# Fitting a minibinder to a YfcL family protein

The binding site on this YfcL family protein from Aliamphritea poses a problem of mixed chemistry. Its helices present aromatic rings and leucines interspersed with serine and glycine, while acidic side chains lie around them. A binder must cover this uneven surface without burying polar groups that have no partner.

The effects on binding described here, like the structures, are computed and have not been measured.

Target sequence: MTDYHTYAETVYQQLLNMEANASSEQLFTYSYLLGHISLISSAEGNTSEEFISSVEQSLEDAFKVDYLEDEDKADILSVWQQLNTAG

Starting binder, 94 residues: SKEAKEVFRLLYSAVAPDKEERNDRIFRASFGLLVRYIASTGIESIKDFIEKLDADEVLEFYKETAAFNESLLEEYKDDLEFIIKKLKKAYAAQ

In silico complex, binder last:
């Protein structure tokens, strides 16, 4: 079982690797997600499940108020799912 | 929104050299925090948004989040100021 901060670091590094090969359209999606991951990475937690739940809650809250198209939200969630399949 | 993505494209191009030269976690995190802020604000006028953009307002926005850690957000302030300055300079040069 991976702890909170070890998992957060894994996800962060994977996102940076994806950014290196990103199209201009993908850069917005990756950068937006990087903001959520960076903030939650600095919070306290014990388990990878807590990290995942916190990021998902942060995205859910943001999707209620952010000026994002449905396609943008789908793209962000798809990338988030990719990041979690490694775990 | 169309406006948020336009500001993002200008921002990304404005700091692209710095992102390649500065491969540190705080700088990249600060960039991501600004991108999320841009998406959250409901930009009506790109000019007004960029001219009024200020690191303290960005940090204040994040102080309201459930996962807030104020001491860590202050670590981002210098890099946010730098990144915002680059954006404003790029906008003025258009």

Target residues are labelled as such throughout, and all others belong to the binder. In the starting model, Lys5, Phe8 and Tyr12 of helix 1 cover target Leu27 and Phe28. Helix 3 lays Val35, Arg36 and Ala39 along target Tyr32 and its neighbours. Each variant is built from the running best, initially this design, and compared with it.

## Phe8Ile/Tyr12Val

This variant ranks lower. Phe8 spans target Leu27, Phe28 and Ser31, whereas isoleucine reaches only Phe28, and Val12 keeps little of the tyrosine's contact with target Leu27. The binder also settles differently, suggesting that these shorter, branched side chains cannot fill the space the rings leave.

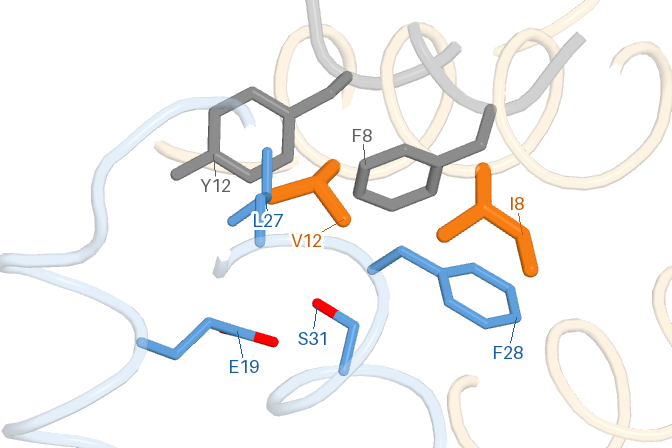
Phe8Ile/Tyr12Val beside target Glu19, Leu27, Phe28 and Ser31, with old side chains gray, new ones orange and target residues blue. In every panel, a dashed line is a polar contact in that particular model; the description keeps to bonds found in a majority of the models.

## Arg25Trp/Phe31Leu/Arg36Tyr

Predicted binding is reduced. In a loop, Trp25 still touches target Glu9 but cannot form arginine's salt bridge. In helix 3, Leu31 lets go of target Ser31, and Tyr36 abandons target Tyr32 and His36 for Ala62. Any of these losses could contribute.

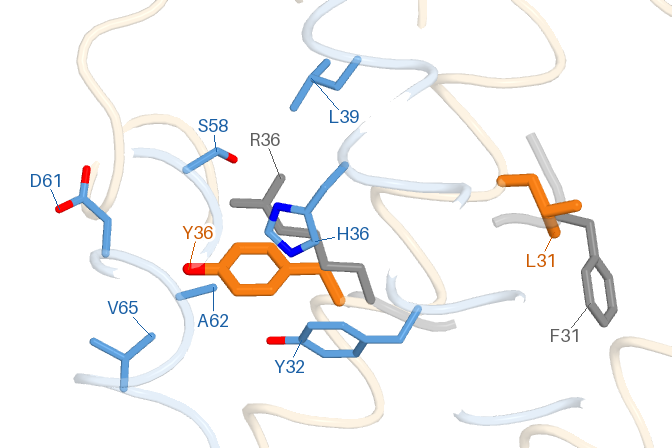
Arg36Tyr and Phe31Leu, with target Tyr32, His36, Leu39 and Ala62.

## Ser1Thr/Arg28Glu/Val35Asp

Predicted affinity is far lower, and the complex cannot be modelled reliably. Asp35 puts a carboxylate where valine lay against target Phe28, Ser31 and Tyr32, probably at a high cost in lost hydration. Glu28 also reverses a charge facing an acidic target, while Thr1 alters a residue that bonded through its backbone.

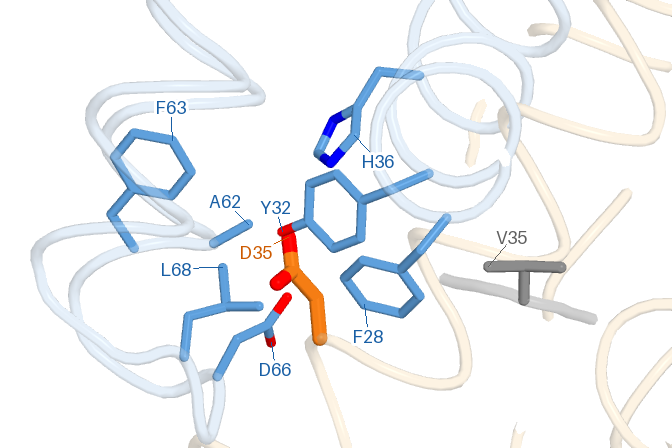
Val35Asp laid onto the earlier pose, near target Phe28, Tyr32 and Leu68.

## Phe8Ile/Gly32Ala

The pair ranks far lower and yields no dependable binding arrangement. Gly32 in helix 3 lies close to target Ser31, Leu34 and Gly35, where even a methyl group may crowd the helices. Ile8 appeared earlier in a milder setback, which casts suspicion on Ala32, although it is not tested alone.

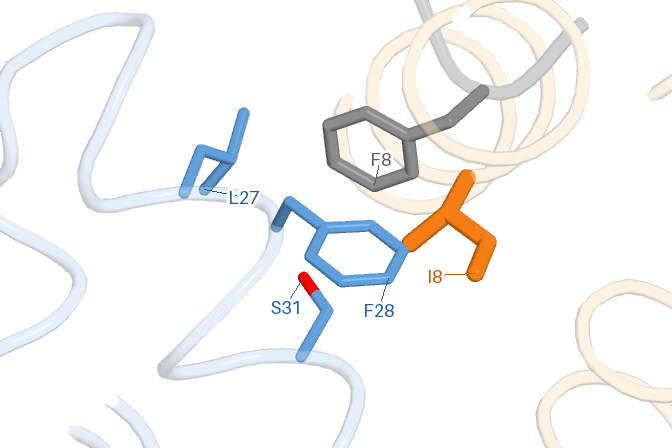
Phe8Ile beside target Leu27, Phe28 and Ser31.

## Val35Trp/Ala39Gly

Predicted binding is greatly reduced, leaving the binder's placement uncertain. Tryptophan may be too large for the space valine fills. Glycine removes the methyl group that meets target Tyr32 and could loosen the backbone that hydrogen-bonds to target Tyr67.

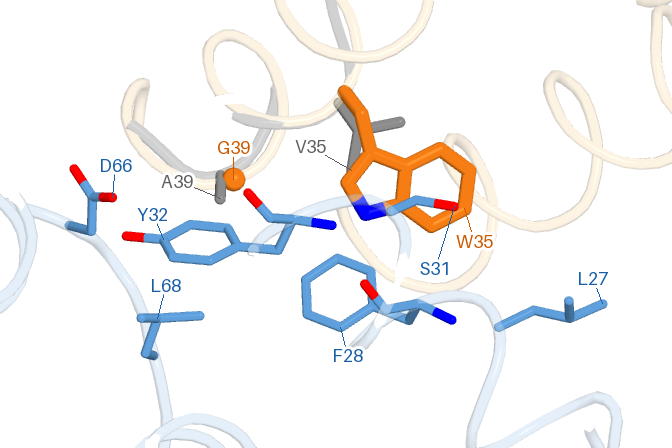
Val35Trp/Ala39Gly superimposed on the earlier pose, with target Phe28, Ser31, Tyr32 and Leu68.

## Phe8Met/Asn69Pro

This variant ranks far lower. Met8 retains target Phe28 and Ser31 but misses Leu27, and Pro69 gives up a faint loop contact with target Ser42. The binder moves, and Arg28 replaces Arg25 as the partner of target Glu9. Both the missing ring and proline's backbone constraint are plausible causes.

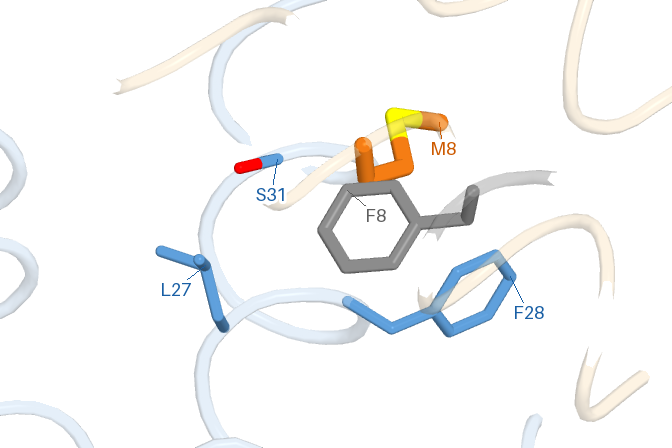
Phe8Met with target Leu27, Phe28 and Ser31.

## Phe31Pro/Val35Tyr/Ala39Glu

Predicted affinity is much lower, and no credible complex emerges. All three mutations fall in helix 3. Proline interrupts helical hydrogen bonding, tyrosine adds bulk at position 35, and glutamate brings a negative charge near target Asp66. Their effects cannot be separated.

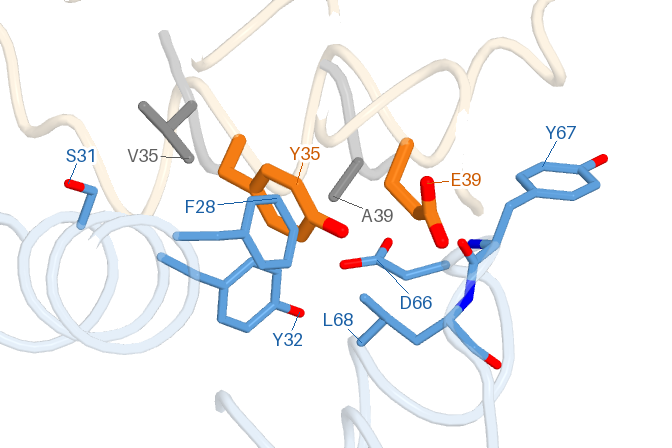
Val35Tyr and Ala39Glu placed on the earlier pose, near target Phe28, Tyr32, Asp66 and Tyr67.

## Phe8Val/Arg28Met/Val35Trp

The combination ranks far lower. Val8 only grazes target Ser31, and Met28 lies against target Tyr12 instead of Leu16. Despite its size, Trp35 keeps only target Ser31, losing Phe28 and Tyr32. Adding bulk at position 35 apparently does not compensate for removing it at position 8.

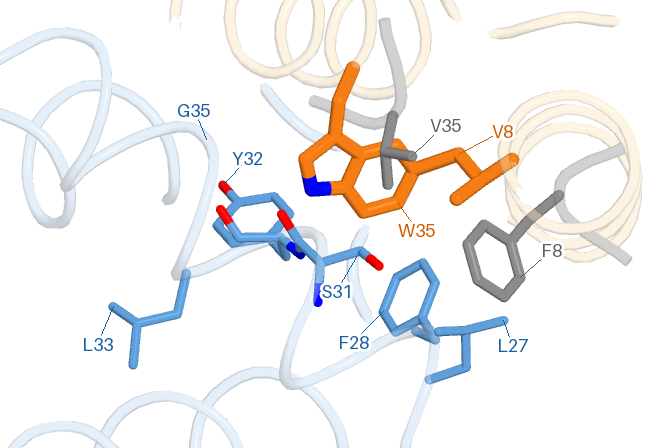
Val35Trp and Phe8Val among target Leu27, Phe28, Ser31 and Tyr32.

## Tyr12Leu/Val35His

Predicted binding is reduced. Leu12 reaches target Glu19 and Leu27, and His35 gains a hydrogen bond to the backbone of target Ser31. However, His35 loses valine's contacts with target Phe28 and Tyr32, and Phe8 slips off target Leu27. The new bond seems a poor exchange for nonpolar contact.

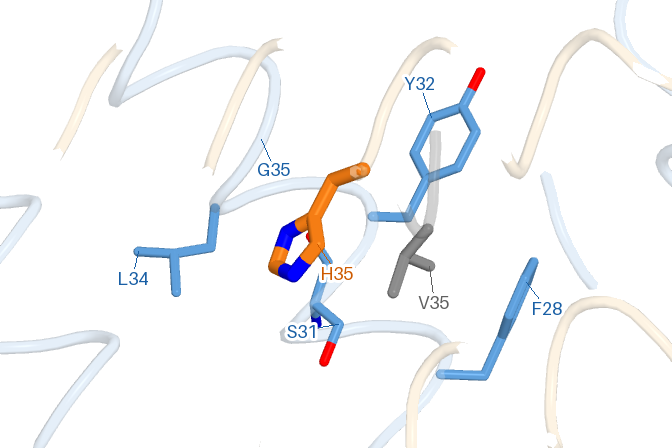
Val35His beside target Phe28, Ser31 and Tyr32.

## Phe31Met/Ala67Gly

This pair ranks lower. Met31, like leucine before it, fails to hold the ring's contact with target Ser31. In a loop, Gly67 loses alanine's marginal contact with target Ile40 and Ala43 and may add flexibility. The hydrogen bond from Arg36 to target His36 also disappears.

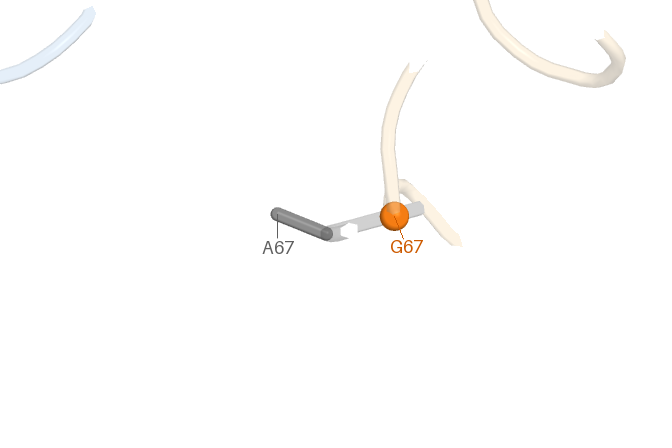
Ala67Gly with the old binder laid onto the new pose and no target residue near enough to draw.

## Tyr62Arg/Leu73Glu

Predicted affinity is lower. Arg62 in helix 5 still meets target Leu39, and position 73 in helix 6 has no lasting target contact with either side chain. These contacts explain little, though the new charges might disturb the binder's own packing. Elsewhere, Val35 loses target Phe28.

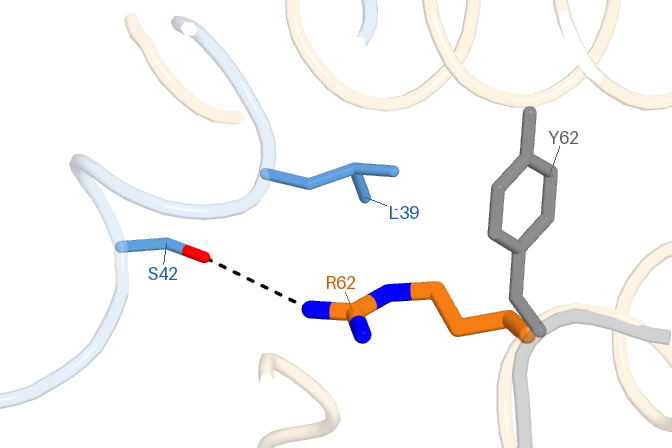
Tyr62Arg next to target Leu39 and Ser42.

## Lys5Asn/Leu72Ala

Predicted binding is sharply reduced. Lys5 lays its hydrocarbon chain against target Phe28 and pairs its amino group with target Asp72, whereas the short, neutral asparagine does neither. Ala72 in helix 6 loses leucine's contact with target Ser42, and the backbone bond from Ser1 to target Tyr67 also goes. Support thus appears to weaken at separate edges of the site.

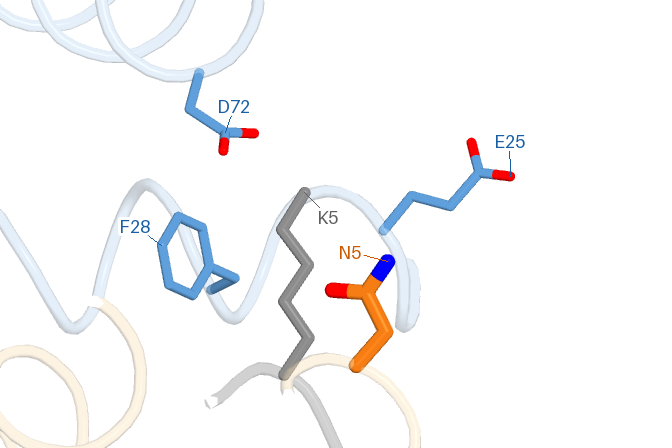
Lys5Asn with target Glu25, Phe28 and Asp72.

## Phe8Trp/Arg25Lys

This variant ranks lower. Trp8 gains target Tyr32 but loses Leu27, while Lys25 leaves target Glu9 and Tyr12 for Ser42. Every replacement modelled in contact at position 8 has given up target Leu27, suggesting that phenylalanine's shape matters beyond its being aromatic. The running best is still the starting design.

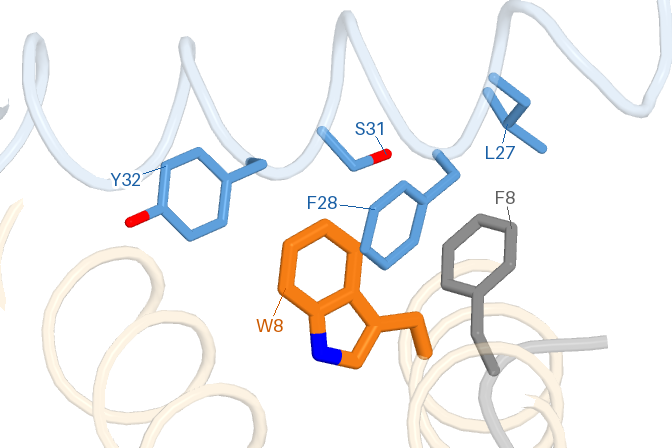
Phe8Trp beside target Leu27, Phe28, Ser31 and Tyr32.

## Arg36Ile/Gly42Lys

Predicted binding is improved, and this variant becomes the running best. Ile36 gives up arginine's hydrogen bond to target His36 but stays against target Tyr32 and His36 and adds Gly35. A compact nonpolar group plausibly suits the hollow that a glycine leaves on a helix. In the loop after helix 3, Lys42 rests against target Tyr67, which Gly42 only brushed.

Ala39 also gains target Leu68, while Lys19 loses its salt bridge to target Glu19. Either mutation, or both, could account for the improvement.

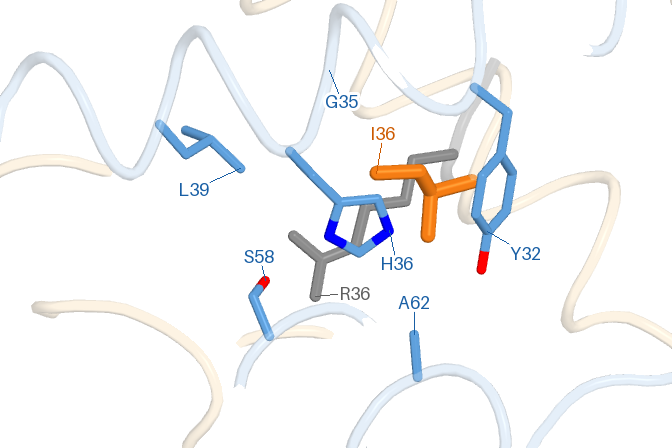
Arg36Ile with target Tyr32, Gly35, His36 and Leu39.

## Arg25Glu/Thr41Val/Phe61Lys

Predicted affinity is higher, so all three mutations are carried forward. Their own contacts hardly explain why. Glu25 loses arginine's hold on target Glu9 and Tyr12, Val41 only skims target Tyr67 as threonine did, and Lys61 in helix 5 lightly touches target Val65 and Asp66.

The clearer gain is at Arg22 in helix 2, which now forms a salt bridge with target Glu19, lies against target Leu16 and makes a backbone hydrogen bond with target Tyr12. This rearrangement may outweigh the salt bridges lost from Lys5 to target Glu25 and from Arg28 to target Glu19. The starting salt bridge at position 25 appears dispensable.

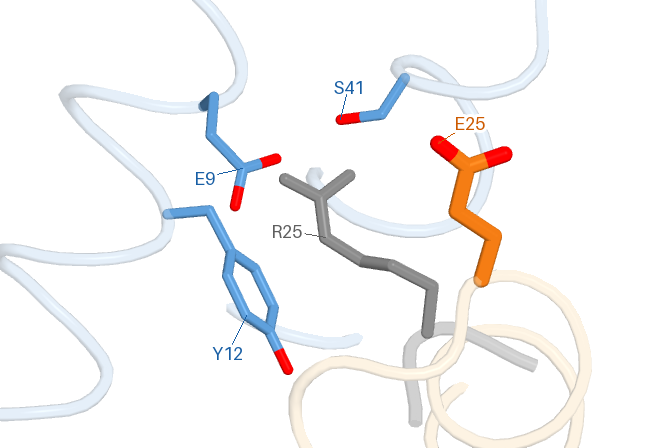
Arg25Glu near target Glu9, Tyr12 and Ser41.

## Lys42Gly/Lys77Arg

This variant ranks lower, and neither mutation is kept. Restoring glycine removes most of the contact with target Tyr67, while position 77 in helix 6 stays clear of the target with either side chain. The likeliest reading is that lysine's long chain against the ring is useful, though an indirect effect of Arg77 remains possible.

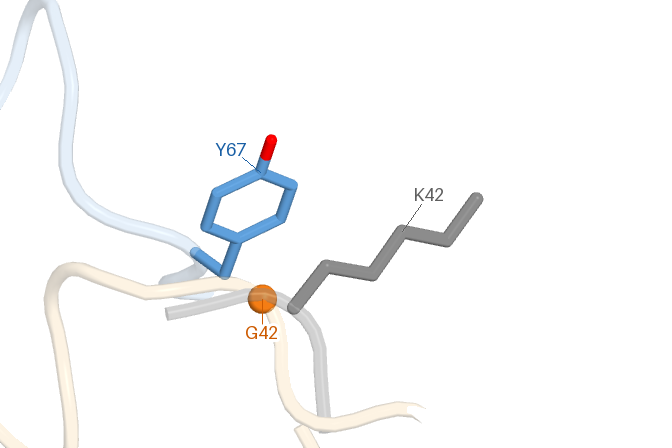
Lys42Gly beside target Tyr67.

## Glu25Arg/Ala29Leu

The pair ranks higher and becomes the running best. Ala29 in helix 3 scarcely reaches the target, whereas leucine extends to target Ser38 and Ser42. Arg28 gains a backbone hydrogen bond with target Ser38, and Thr65 takes over from Ala67 against target Leu39.

The restored Arg25 makes no persistent contact, so the added coverage from Leu29 is the more visible explanation. Replacing a negative charge with a positive one near an acidic target could also help.

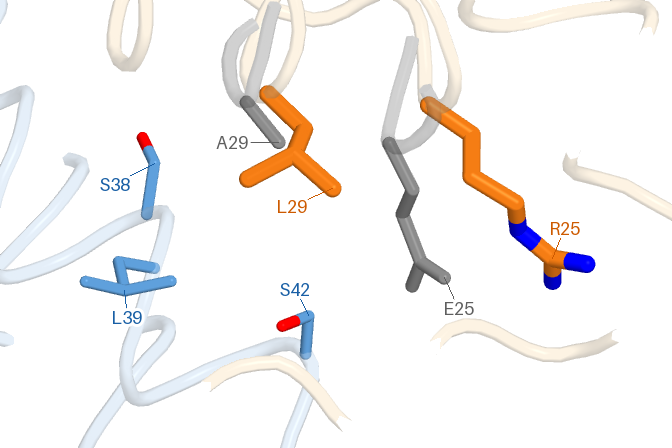
Ala29Leu and Glu25Arg, with target Ser38, Leu39 and Ser42.

## Ile36Ser/Val41Ile

Predicted affinity is far lower. Ser36 retains only glancing contact with target Tyr32 and His36 and loses Gly35, while Ile41 is as marginal against target Tyr67 as valine was. Arg22 also leaves target Leu16. The loss probably stems from position 36, where serine seems too small and polar and the earlier tyrosine may have been too bulky.

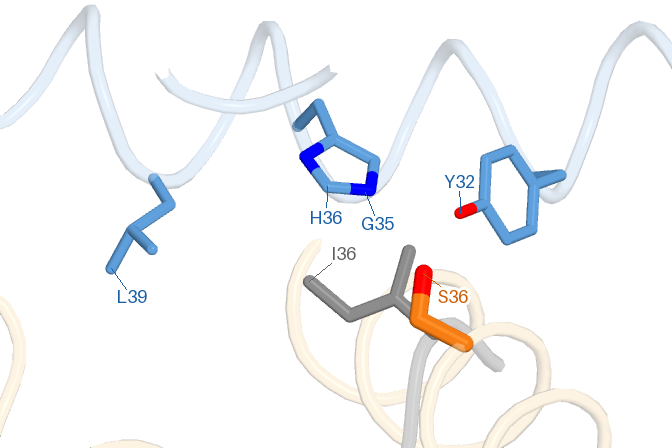
Ile36Ser with target Tyr32, Gly35, His36 and Leu39.

## Tyr12Val/Arg22Leu

Predicted binding is strongly reduced, and the running best stands. Val12 keeps target Leu27 but lacks the reach and hydroxyl group with which tyrosine bonds to target Glu19. Leu22 loses all of arginine's contacts with target Tyr12, Leu16 and Glu19, and Asn23 and Arg28 lose polar contacts too. Target Glu19 is thus deprived of both partners, a likely cause that cannot be assigned to one mutation.

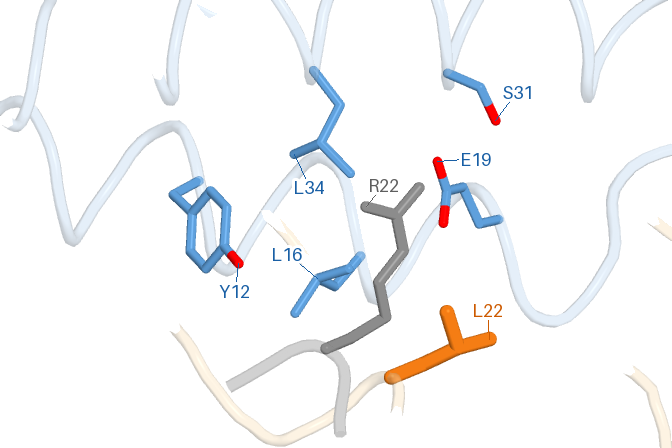
Arg22Leu near target Tyr12, Leu16 and Glu19.

## The resulting design

The best design overall is the one produced by Glu25Arg/Ala29Leu. It ranks far higher than the start, and its interface is modelled with confidence. With position 25 back to arginine, its net mutations are Ala29Leu/Arg36Ile/Thr41Val/Gly42Lys/Phe61Lys.

Final sequence: SKEAKEVFRLLYSAVAPDKEERNDRIFRLSFGLLVIYIASVKIESIKDFIEKLDADEVLEKYKETAAFNESLLEEYKDDLEFIIKKLKKAYAAQ

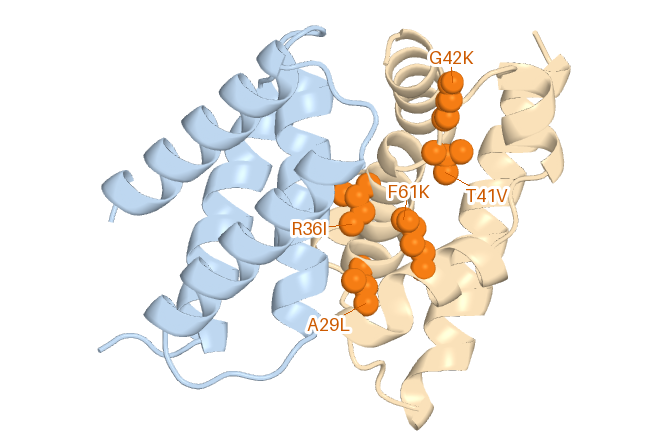
The whole final complex, with the target pale blue, the binder pale orange and side chains that differ from the start as orange spheres.

## What this target wants from a binder

The predictions favor a closely fitted nonpolar centre, though every lesson comes from mutations made in combination. Phe8 covers target Leu27, Phe28 and Ser31, while helix 3 suits a small valine at 35, alanine at 39 and a compact hydrophobic group such as isoleucine at 36, over target Tyr32, Gly35 and His36. Leu29 extends the interface to target Ser38 and Ser42, and Leu33, Tyr62 and Thr65 surround target Leu39.

At the rim, the models favor long side chains that combine packing with polar chemistry. Lys5 pairs with target Asp72, Tyr12 and Arg22 with target Glu19, and Arg28 with target Glu9, while Lys42 lies along target Tyr67. The backbones of Ser1 and Ala39 also bond to that tyrosine.

Designs are expected to fare worse when they replace Phe8 or Phe31, put bulk or charge at 35 or 39, use serine or tyrosine at 36, or shorten the rim side chains. Enlarging Gly32 and placing proline in helix 3 also look risky. A new hydrogen bond or a larger side chain is unlikely to raise predicted affinity if it displaces packing that already fits.